The binder, a nanobody, covers a patch of steroid delta-isomerase from Rhodohalobacter made up of one face of a helix, a short strand and the neighboring loops. Glutamates and small polar residues surround exposed methionines and phenylalanines there. Nothing was tested in an assay: all structures and effects on binding are a model's predictions.

Target sequence: MDYPVQQQFEAFNNRDIDAFMESYAPKITVENGSGEEMMSGSEEIRTFYSSVFKNSPNLHCEIVNRTSVGDWVFDEEKIQGLNAEGFPEEAHAVVAYLVDDGQITFVRMYT

Starting nanobody: EVQLQESGGGLVQAGGSLRLSCAASGSTDGISLMGWYRQAPGKQREVVAVINGNDLKRYVDSVKGRFTISRDNAKNTVYLQMNSLKPEDTAVYYCNVLIPRGGMRKEWGKGTLVTVSS

Residues are numbered sequentially along each chain, without an antibody numbering scheme. Each step alters the current lead, the best design up to that point, and is judged against it.

## Step 1: N96D

Binder Asn96, in CDR3, only grazes target Glu44. The N96D variant should bind less tightly than the current lead and is dropped. It has no reliable pose, but a new negative charge beside a glutamate is a plausible cost.

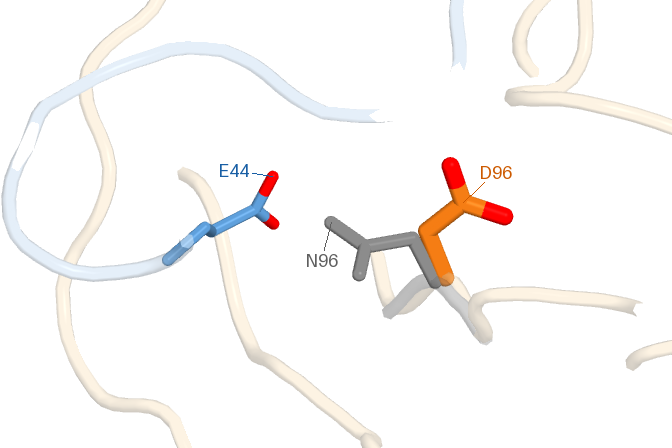
N96D near target Glu44, laid onto the earlier pose, with the old side chain gray, the new one orange and the target blue. Dashes in these pictures mark polar contacts in a single prediction; the text counts only contacts that most of the models share.

## Step 2: L98Y+P100F+G102K

In CDR3, Leu98 rests against target Met38 and Phe48, Pro100 lies on target Gly86 and Phe87, and Gly102 brushes target Glu36. With L98Y+P100F+G102K, the modelled interaction is undermined. The binder cannot be placed with confidence, and the loss cannot be assigned to any single change.

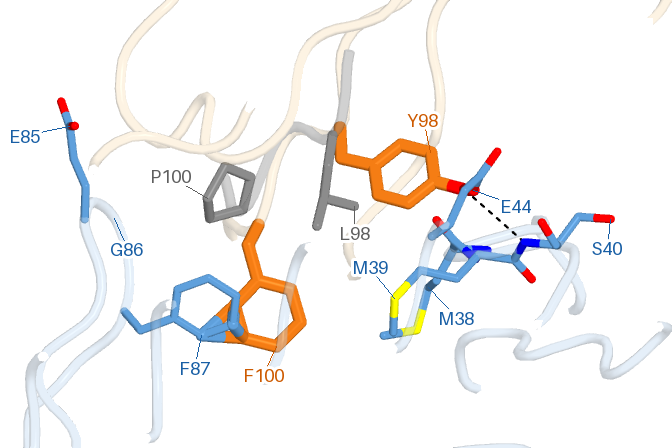
L98Y and P100F with target Met38, Glu44, Gly86 and Phe87.

## Step 3: G30Y+N54L+G103L

CDR1 Gly30 skims target Glu85 and Gly86, CDR2 Asn54 hydrogen-bonds to target Ser51 and Asn55, and the backbone of CDR3 Gly103 bonds to target Asn32. Computationally, G30Y+N54L+G103L binds less favorably than the current lead. Its pose is uncertain. Leucine cannot make the side-chain hydrogen bonds of Asn54, though replacing the flexible glycines may also matter.

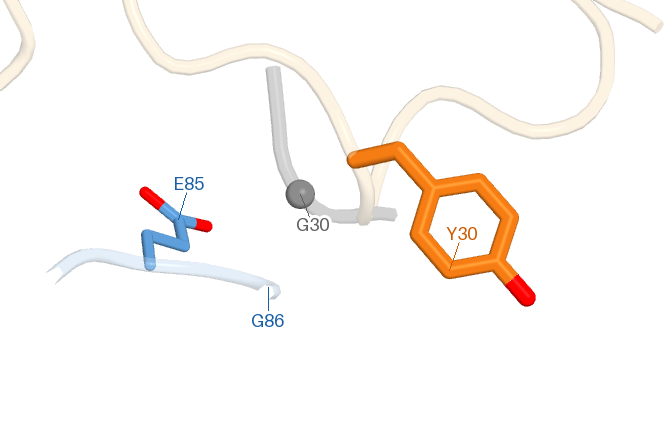
G30Y near target Glu85 and Gly86, overlaid on the earlier pose.

## Step 4: R105Y

CDR3 Arg105 lies against target Glu36. With R105Y, predicted binding moves downward. No dependable pose emerges, but a positive side chain may suit this acidic loop better than a neutral ring.

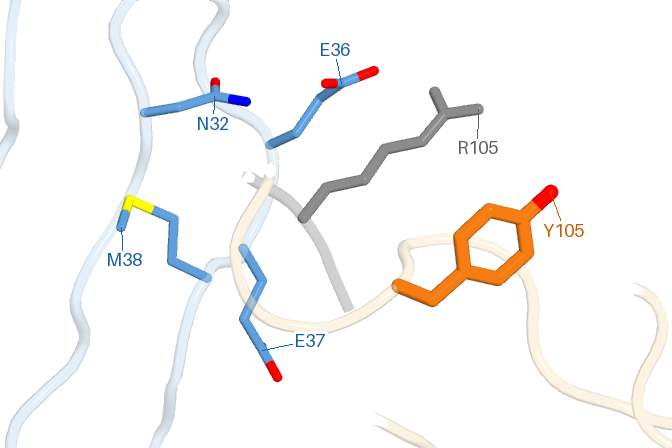
R105Y near target Asn32, Glu36, Glu37 and Met38, overlaid on the earlier pose.

## Step 5: I31Y+P100N+R105N

CDR1 Ile31 has marginal contact with target Glu85, while Pro100 covers target Gly86 and Phe87 and Arg105 meets target Glu36. The prediction for I31Y+P100N+R105N is reduced binding. The placement is unresolved. A polar amide could be a poor partner for Phe87, and the arginine's charge is lost again, but neither effect is isolated.

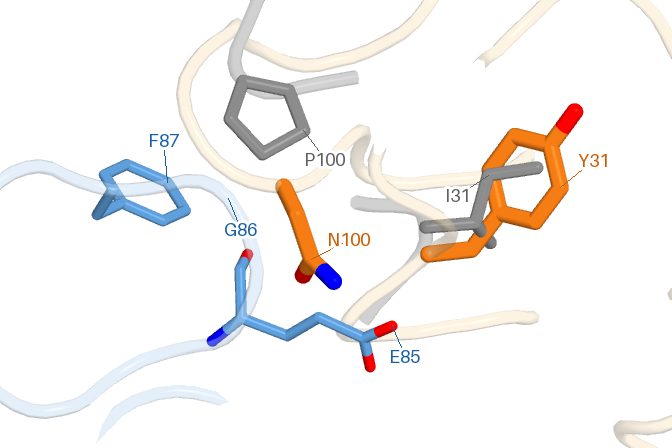
P100N and I31Y near target Glu85, Gly86 and Phe87, overlaid on the earlier pose.

## Step 6: R58K

CDR2 Arg58 leans on target Arg46, bringing like charges together. As a result of R58K, computed affinity decreases. Without a trustworthy pose the reason is tentative: lysine keeps the repulsion and may give up packing by the broad guanidinium group.

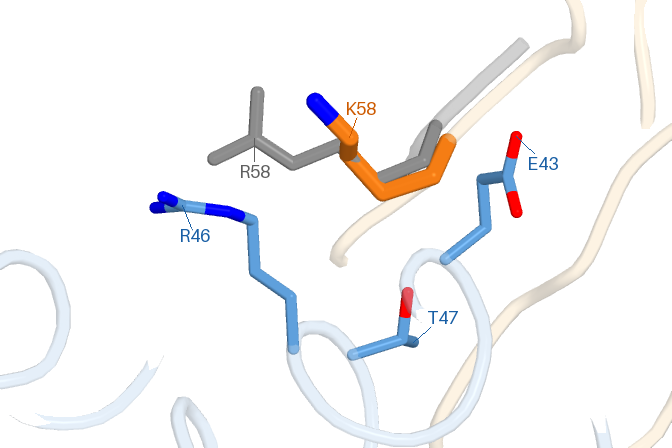
R58K with target Glu43, Arg46 and Thr47.

## Step 7: I31T+S32G+G102Y

All these binder residues touch lightly: Ile31 at target Glu85, CDR1 Ser32 at target Phe48, Glu85 and Phe87, and Gly102 at target Glu36. The I31T+S32G+G102Y variant is expected to bind more weakly than the current lead. Its position on the target is unclear, and such faint original contacts do not explain the loss.

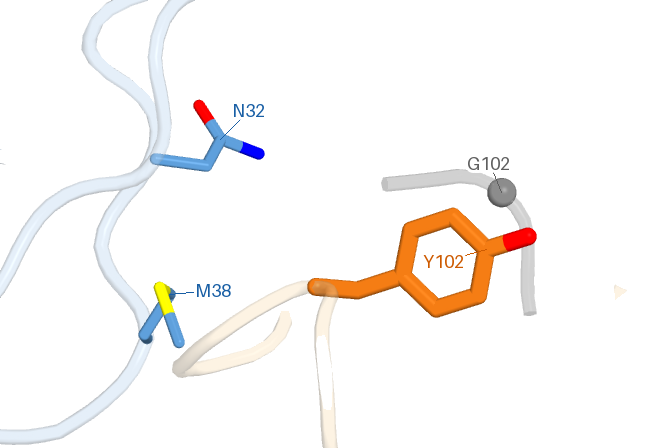
G102Y near target Asn32 and Met38, overlaid on the earlier pose.

## Step 8: S32A+L56G+R58K

Ser32 sits at the edge of target Phe48 and Phe87, CDR2 Leu56 rests on target Ser50, and Arg58 adjoins target Arg46. S32A+L56G+R58K weakens the predicted interaction, leaving no firm pose. R58K was already unfavorable alone, so this says little about its companions.

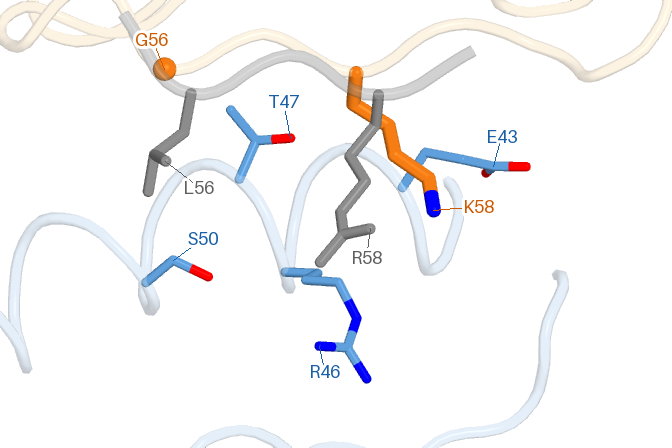
R58K and L56G with target Glu43, Arg46, Thr47 and Ser50.

## Step 9: S32R+L56I

Ser32 is just within reach of target Phe48, Glu85 and Phe87, and Leu56 contacts target Ser50. In the model, S32R+L56I compares unfavorably with the starting design, which remains the current lead. The binder does not settle convincingly. Arginine may be too large beside the phenylalanines, though isoleucine could share the blame.

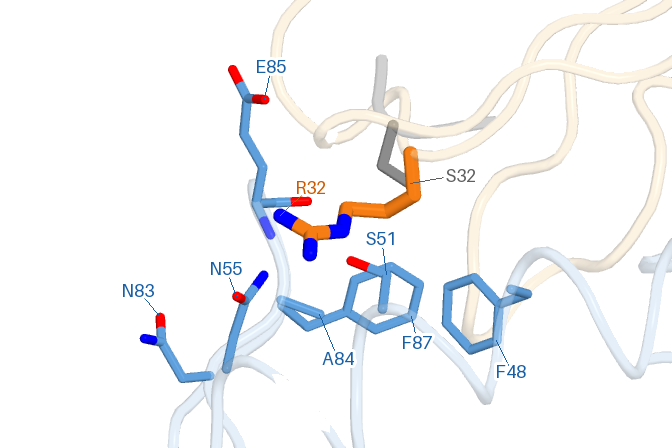
S32R near target Phe48, Ser51, Glu85 and Phe87, overlaid on the earlier pose.

## Step 10: L56D+M104L

Leu56 lies on target Ser50, and CDR3 Met104 sits against target Met38 and Phe87. For L56D+M104L, predicted binding moves upward, and both changes enter the current lead.

Asp56 only skims target Thr47 and Ser50. Leu104 keeps the hydrophobic contacts and adds a backbone hydrogen bond to target Asn32. Binder Leu33 gains target Met39, while binder Val47 loses target Glu43. Aspartate may suit the polar helix surface and leucine may steady CDR3, but this step cannot separate them.

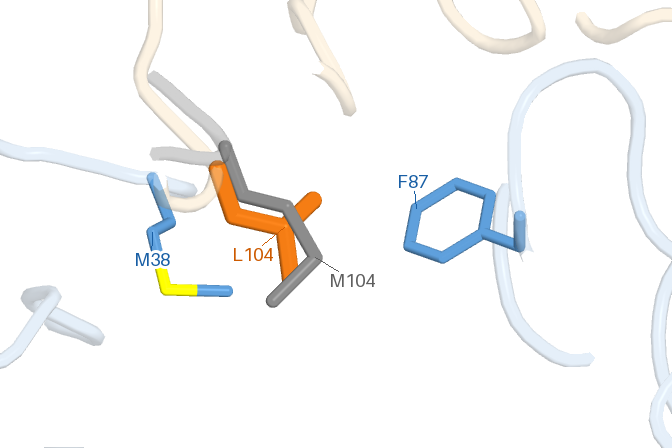
M104L with target Met38 and Phe87.

## Step 11: V50R

CDR2 Val50 sits against target Thr47. The computed verdict on V50R is sharply reduced binding. No credible pose is found. Despite nearby glutamates, there is probably too little room against the helix for a long, charged side chain.

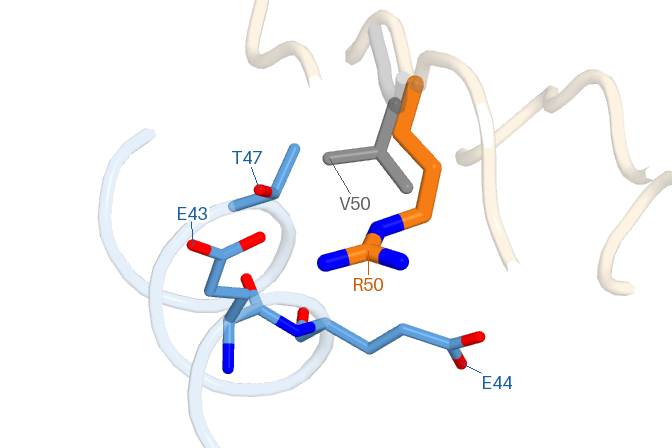
V50R with target Glu43, Glu44 and Thr47.

## Step 12: D29S

CDR1 Asp29 just reaches target Gly86. After D29S, predicted affinity holds about level, and the change is not kept. Ser29 makes no lasting contact, which suggests a peripheral position. A salt bridge appears between binder Arg58 and target Glu43 without evident benefit.

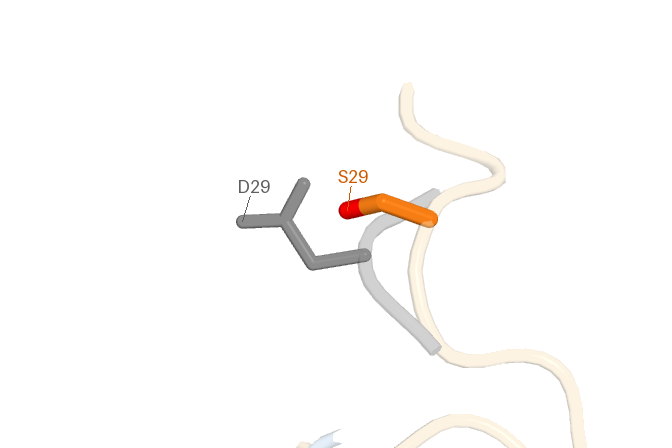
D29S, with no target residue close enough to draw.

## Step 13: N54Y+D56L+R105T

Binder Asn54 touches target Ser51 and hydrogen-bonds to target Asn55, Asp56 grazes target Thr47 and Ser50, and Arg105 meets target Glu36. The N54Y+D56L+R105T variant should bind far less tightly than the current lead. Its pose is unreliable. Bulk at position 54 may disrupt the hydrogen bonding, but the return of Leu56 and the loss of Arg105 are also candidates.

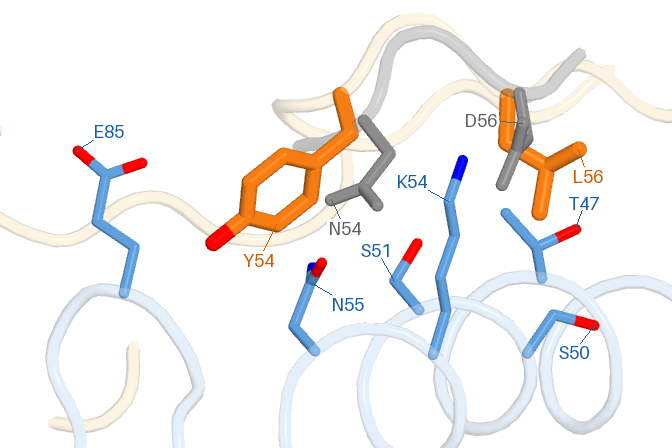
N54Y and D56L with target Ser50, Ser51, Lys54 and Asn55.

## Step 14: P100Y

Pro100 rests on target Gly86 and Phe87. Due to P100Y, the modelled interaction is greatly reinforced, and this variant becomes the current lead.

Tyr100 keeps those contacts and extends to target Pro88. Its ring probably covers this nonpolar loop more fully than proline can. Binder Ser32, Val50 and Arg58 also gain packing, on target Phe48, Glu44 and Glu43 respectively. The gain comes despite Arg105 leaving target Glu36, and Gly103 and Lys106 losing backbone hydrogen bonds to target Asn32 and Glu37.

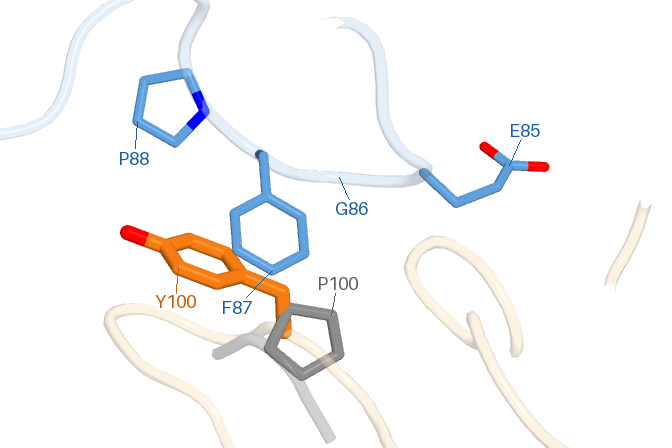
P100Y with target Glu85, Gly86, Phe87 and Pro88.

## Step 15: L104M

Leu104 contacts target Met38 and Phe87, with its backbone bonded to target Asn32. Computationally, L104M binds less favorably than the current lead, so leucine stays.

Met104 retains these contacts and even reaches target Phe48. Binder Lys106 trades a hydrogen bond to the target Met38 backbone for a salt bridge with target Glu37. The contacts do not clearly explain the decline, though leucine's lower flexibility may be an advantage.

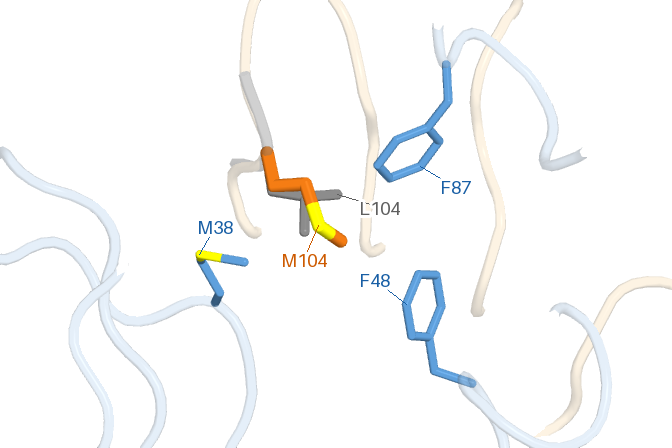
L104M with target Met38, Phe48 and Phe87.

## Step 16: R58N

Arg58 now lies against target Glu43 as well as the like-charged Arg46. With R58N, predicted binding falls, and the current lead stands.

Asn58 hydrogen-bonds to target Thr47 but gives up the arginine's packing. Binder Leu104 loses its bond to target Asn32 and Lys106 leaves target Met38, although binder Leu33, Tyr37 and Lys106 gain other contacts. Relieving the repulsion apparently does not make up for the losses.

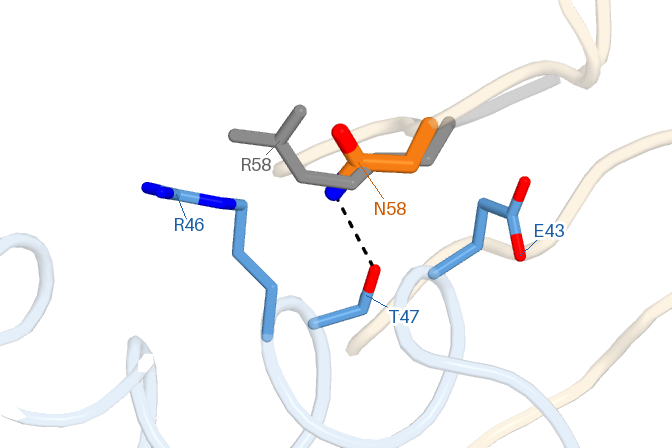
R58N with target Glu43, Arg46 and Thr47.

## Step 17: N54D+R58N+G103T

Binder Asn54 hydrogen-bonds to target Ser51 and Asn55, Arg58 rests on target Glu43 and Arg46, and Gly103 has no persistent contact. N54D+R58N+G103T is predicted to enhance binding, and all these changes pass into the current lead.

Asp54 preserves the hydrogen bonds. Asn58 bonds to target Thr47 and this time also contacts Glu43, while Thr103 brushes target Asn32 and Thr111. Since R58N alone was unfavorable, the gain seems to need one or both companions. Aspartate may be a stronger hydrogen-bond acceptor here, or threonine may restrain CDR3.

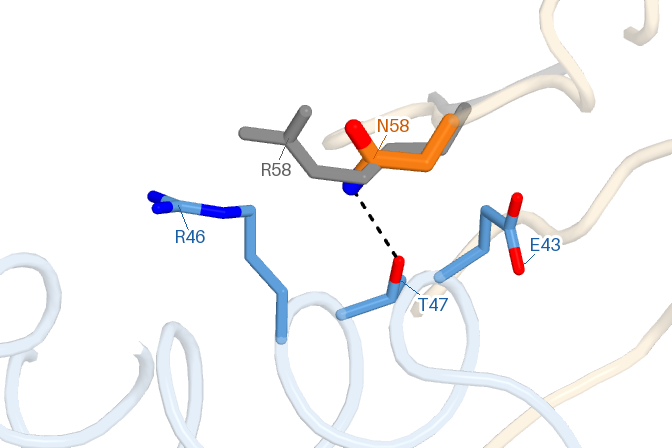
R58N in the combined variant, with target Glu43, Arg46 and Thr47.

## Step 18: G30N

Gly30 lightly touches target Glu85 and Gly86. With G30N, computed affinity is essentially unchanged, and glycine is retained. Asn30 makes the same faint contacts, as expected at the rim, and binder Lys106 regains target Met38 to no clear effect.

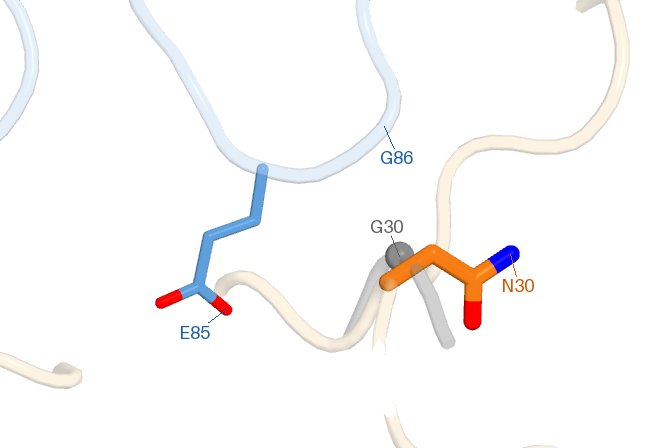
G30N with target Glu85 and Gly86.

## What the target wants

The best design is that of step 17, carrying N54D+L56D+R58N+P100Y+G103T+M104L. It is predicted to bind far better than the start, with a confidently modelled interface.

Final nanobody: EVQLQESGGGLVQAGGSLRLSCAASGSTDGISLMGWYRQAPGKQREVVAVINGDDDKNYVDSVKGRFTISRDNAKNTVYLQMNSLKPEDTAVYYCNVLIYRGTLRKEWGKGTLVTVSS

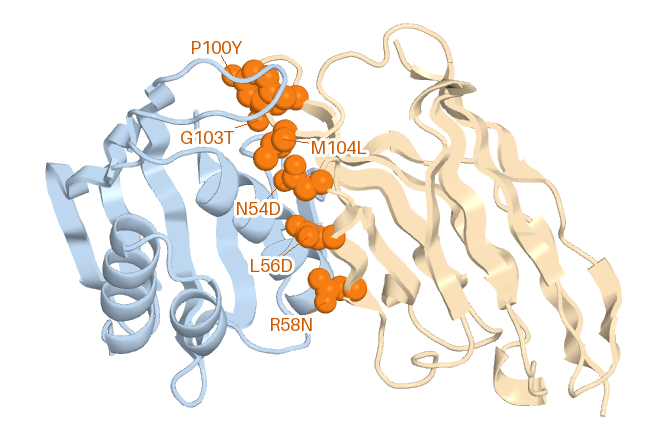
The final complex, with the target pale blue, the binder pale orange and the changed side chains as orange spheres.

The predictions favor hydrophobic cover over target Met38, Phe48, Phe87 and Pro88. Binder Leu33, Leu98 and Leu104 supply much of it, with leucine preferred to methionine at 104. Tyrosine at 100, lying on Phe87 and Pro88, gives the clearest predicted gain.

Along the helix, they favor compact side chains. Binder Val50 fits against target Glu43, Glu44 and Thr47, and binder Asn52 and Asn58 hydrogen-bond to Thr47, although Asn58 is favored only in combination. Binder Asp54 bonds to target Ser51 and Asn55, and binder Asp56 forms a salt bridge with target Lys54. Target Glu44 is met by a hydrogen bond from framework Tyr37 and a salt bridge from CDR3 Lys106.

The models argue against arginine at binder position 50 above all, and, in the starting background, against aspartate at 96, lysine at 58 and tyrosine at 105. Large nonpolar residues at 54 are suspect but were tried only alongside other changes. Small polar replacements at 29 and 30 make little predicted difference.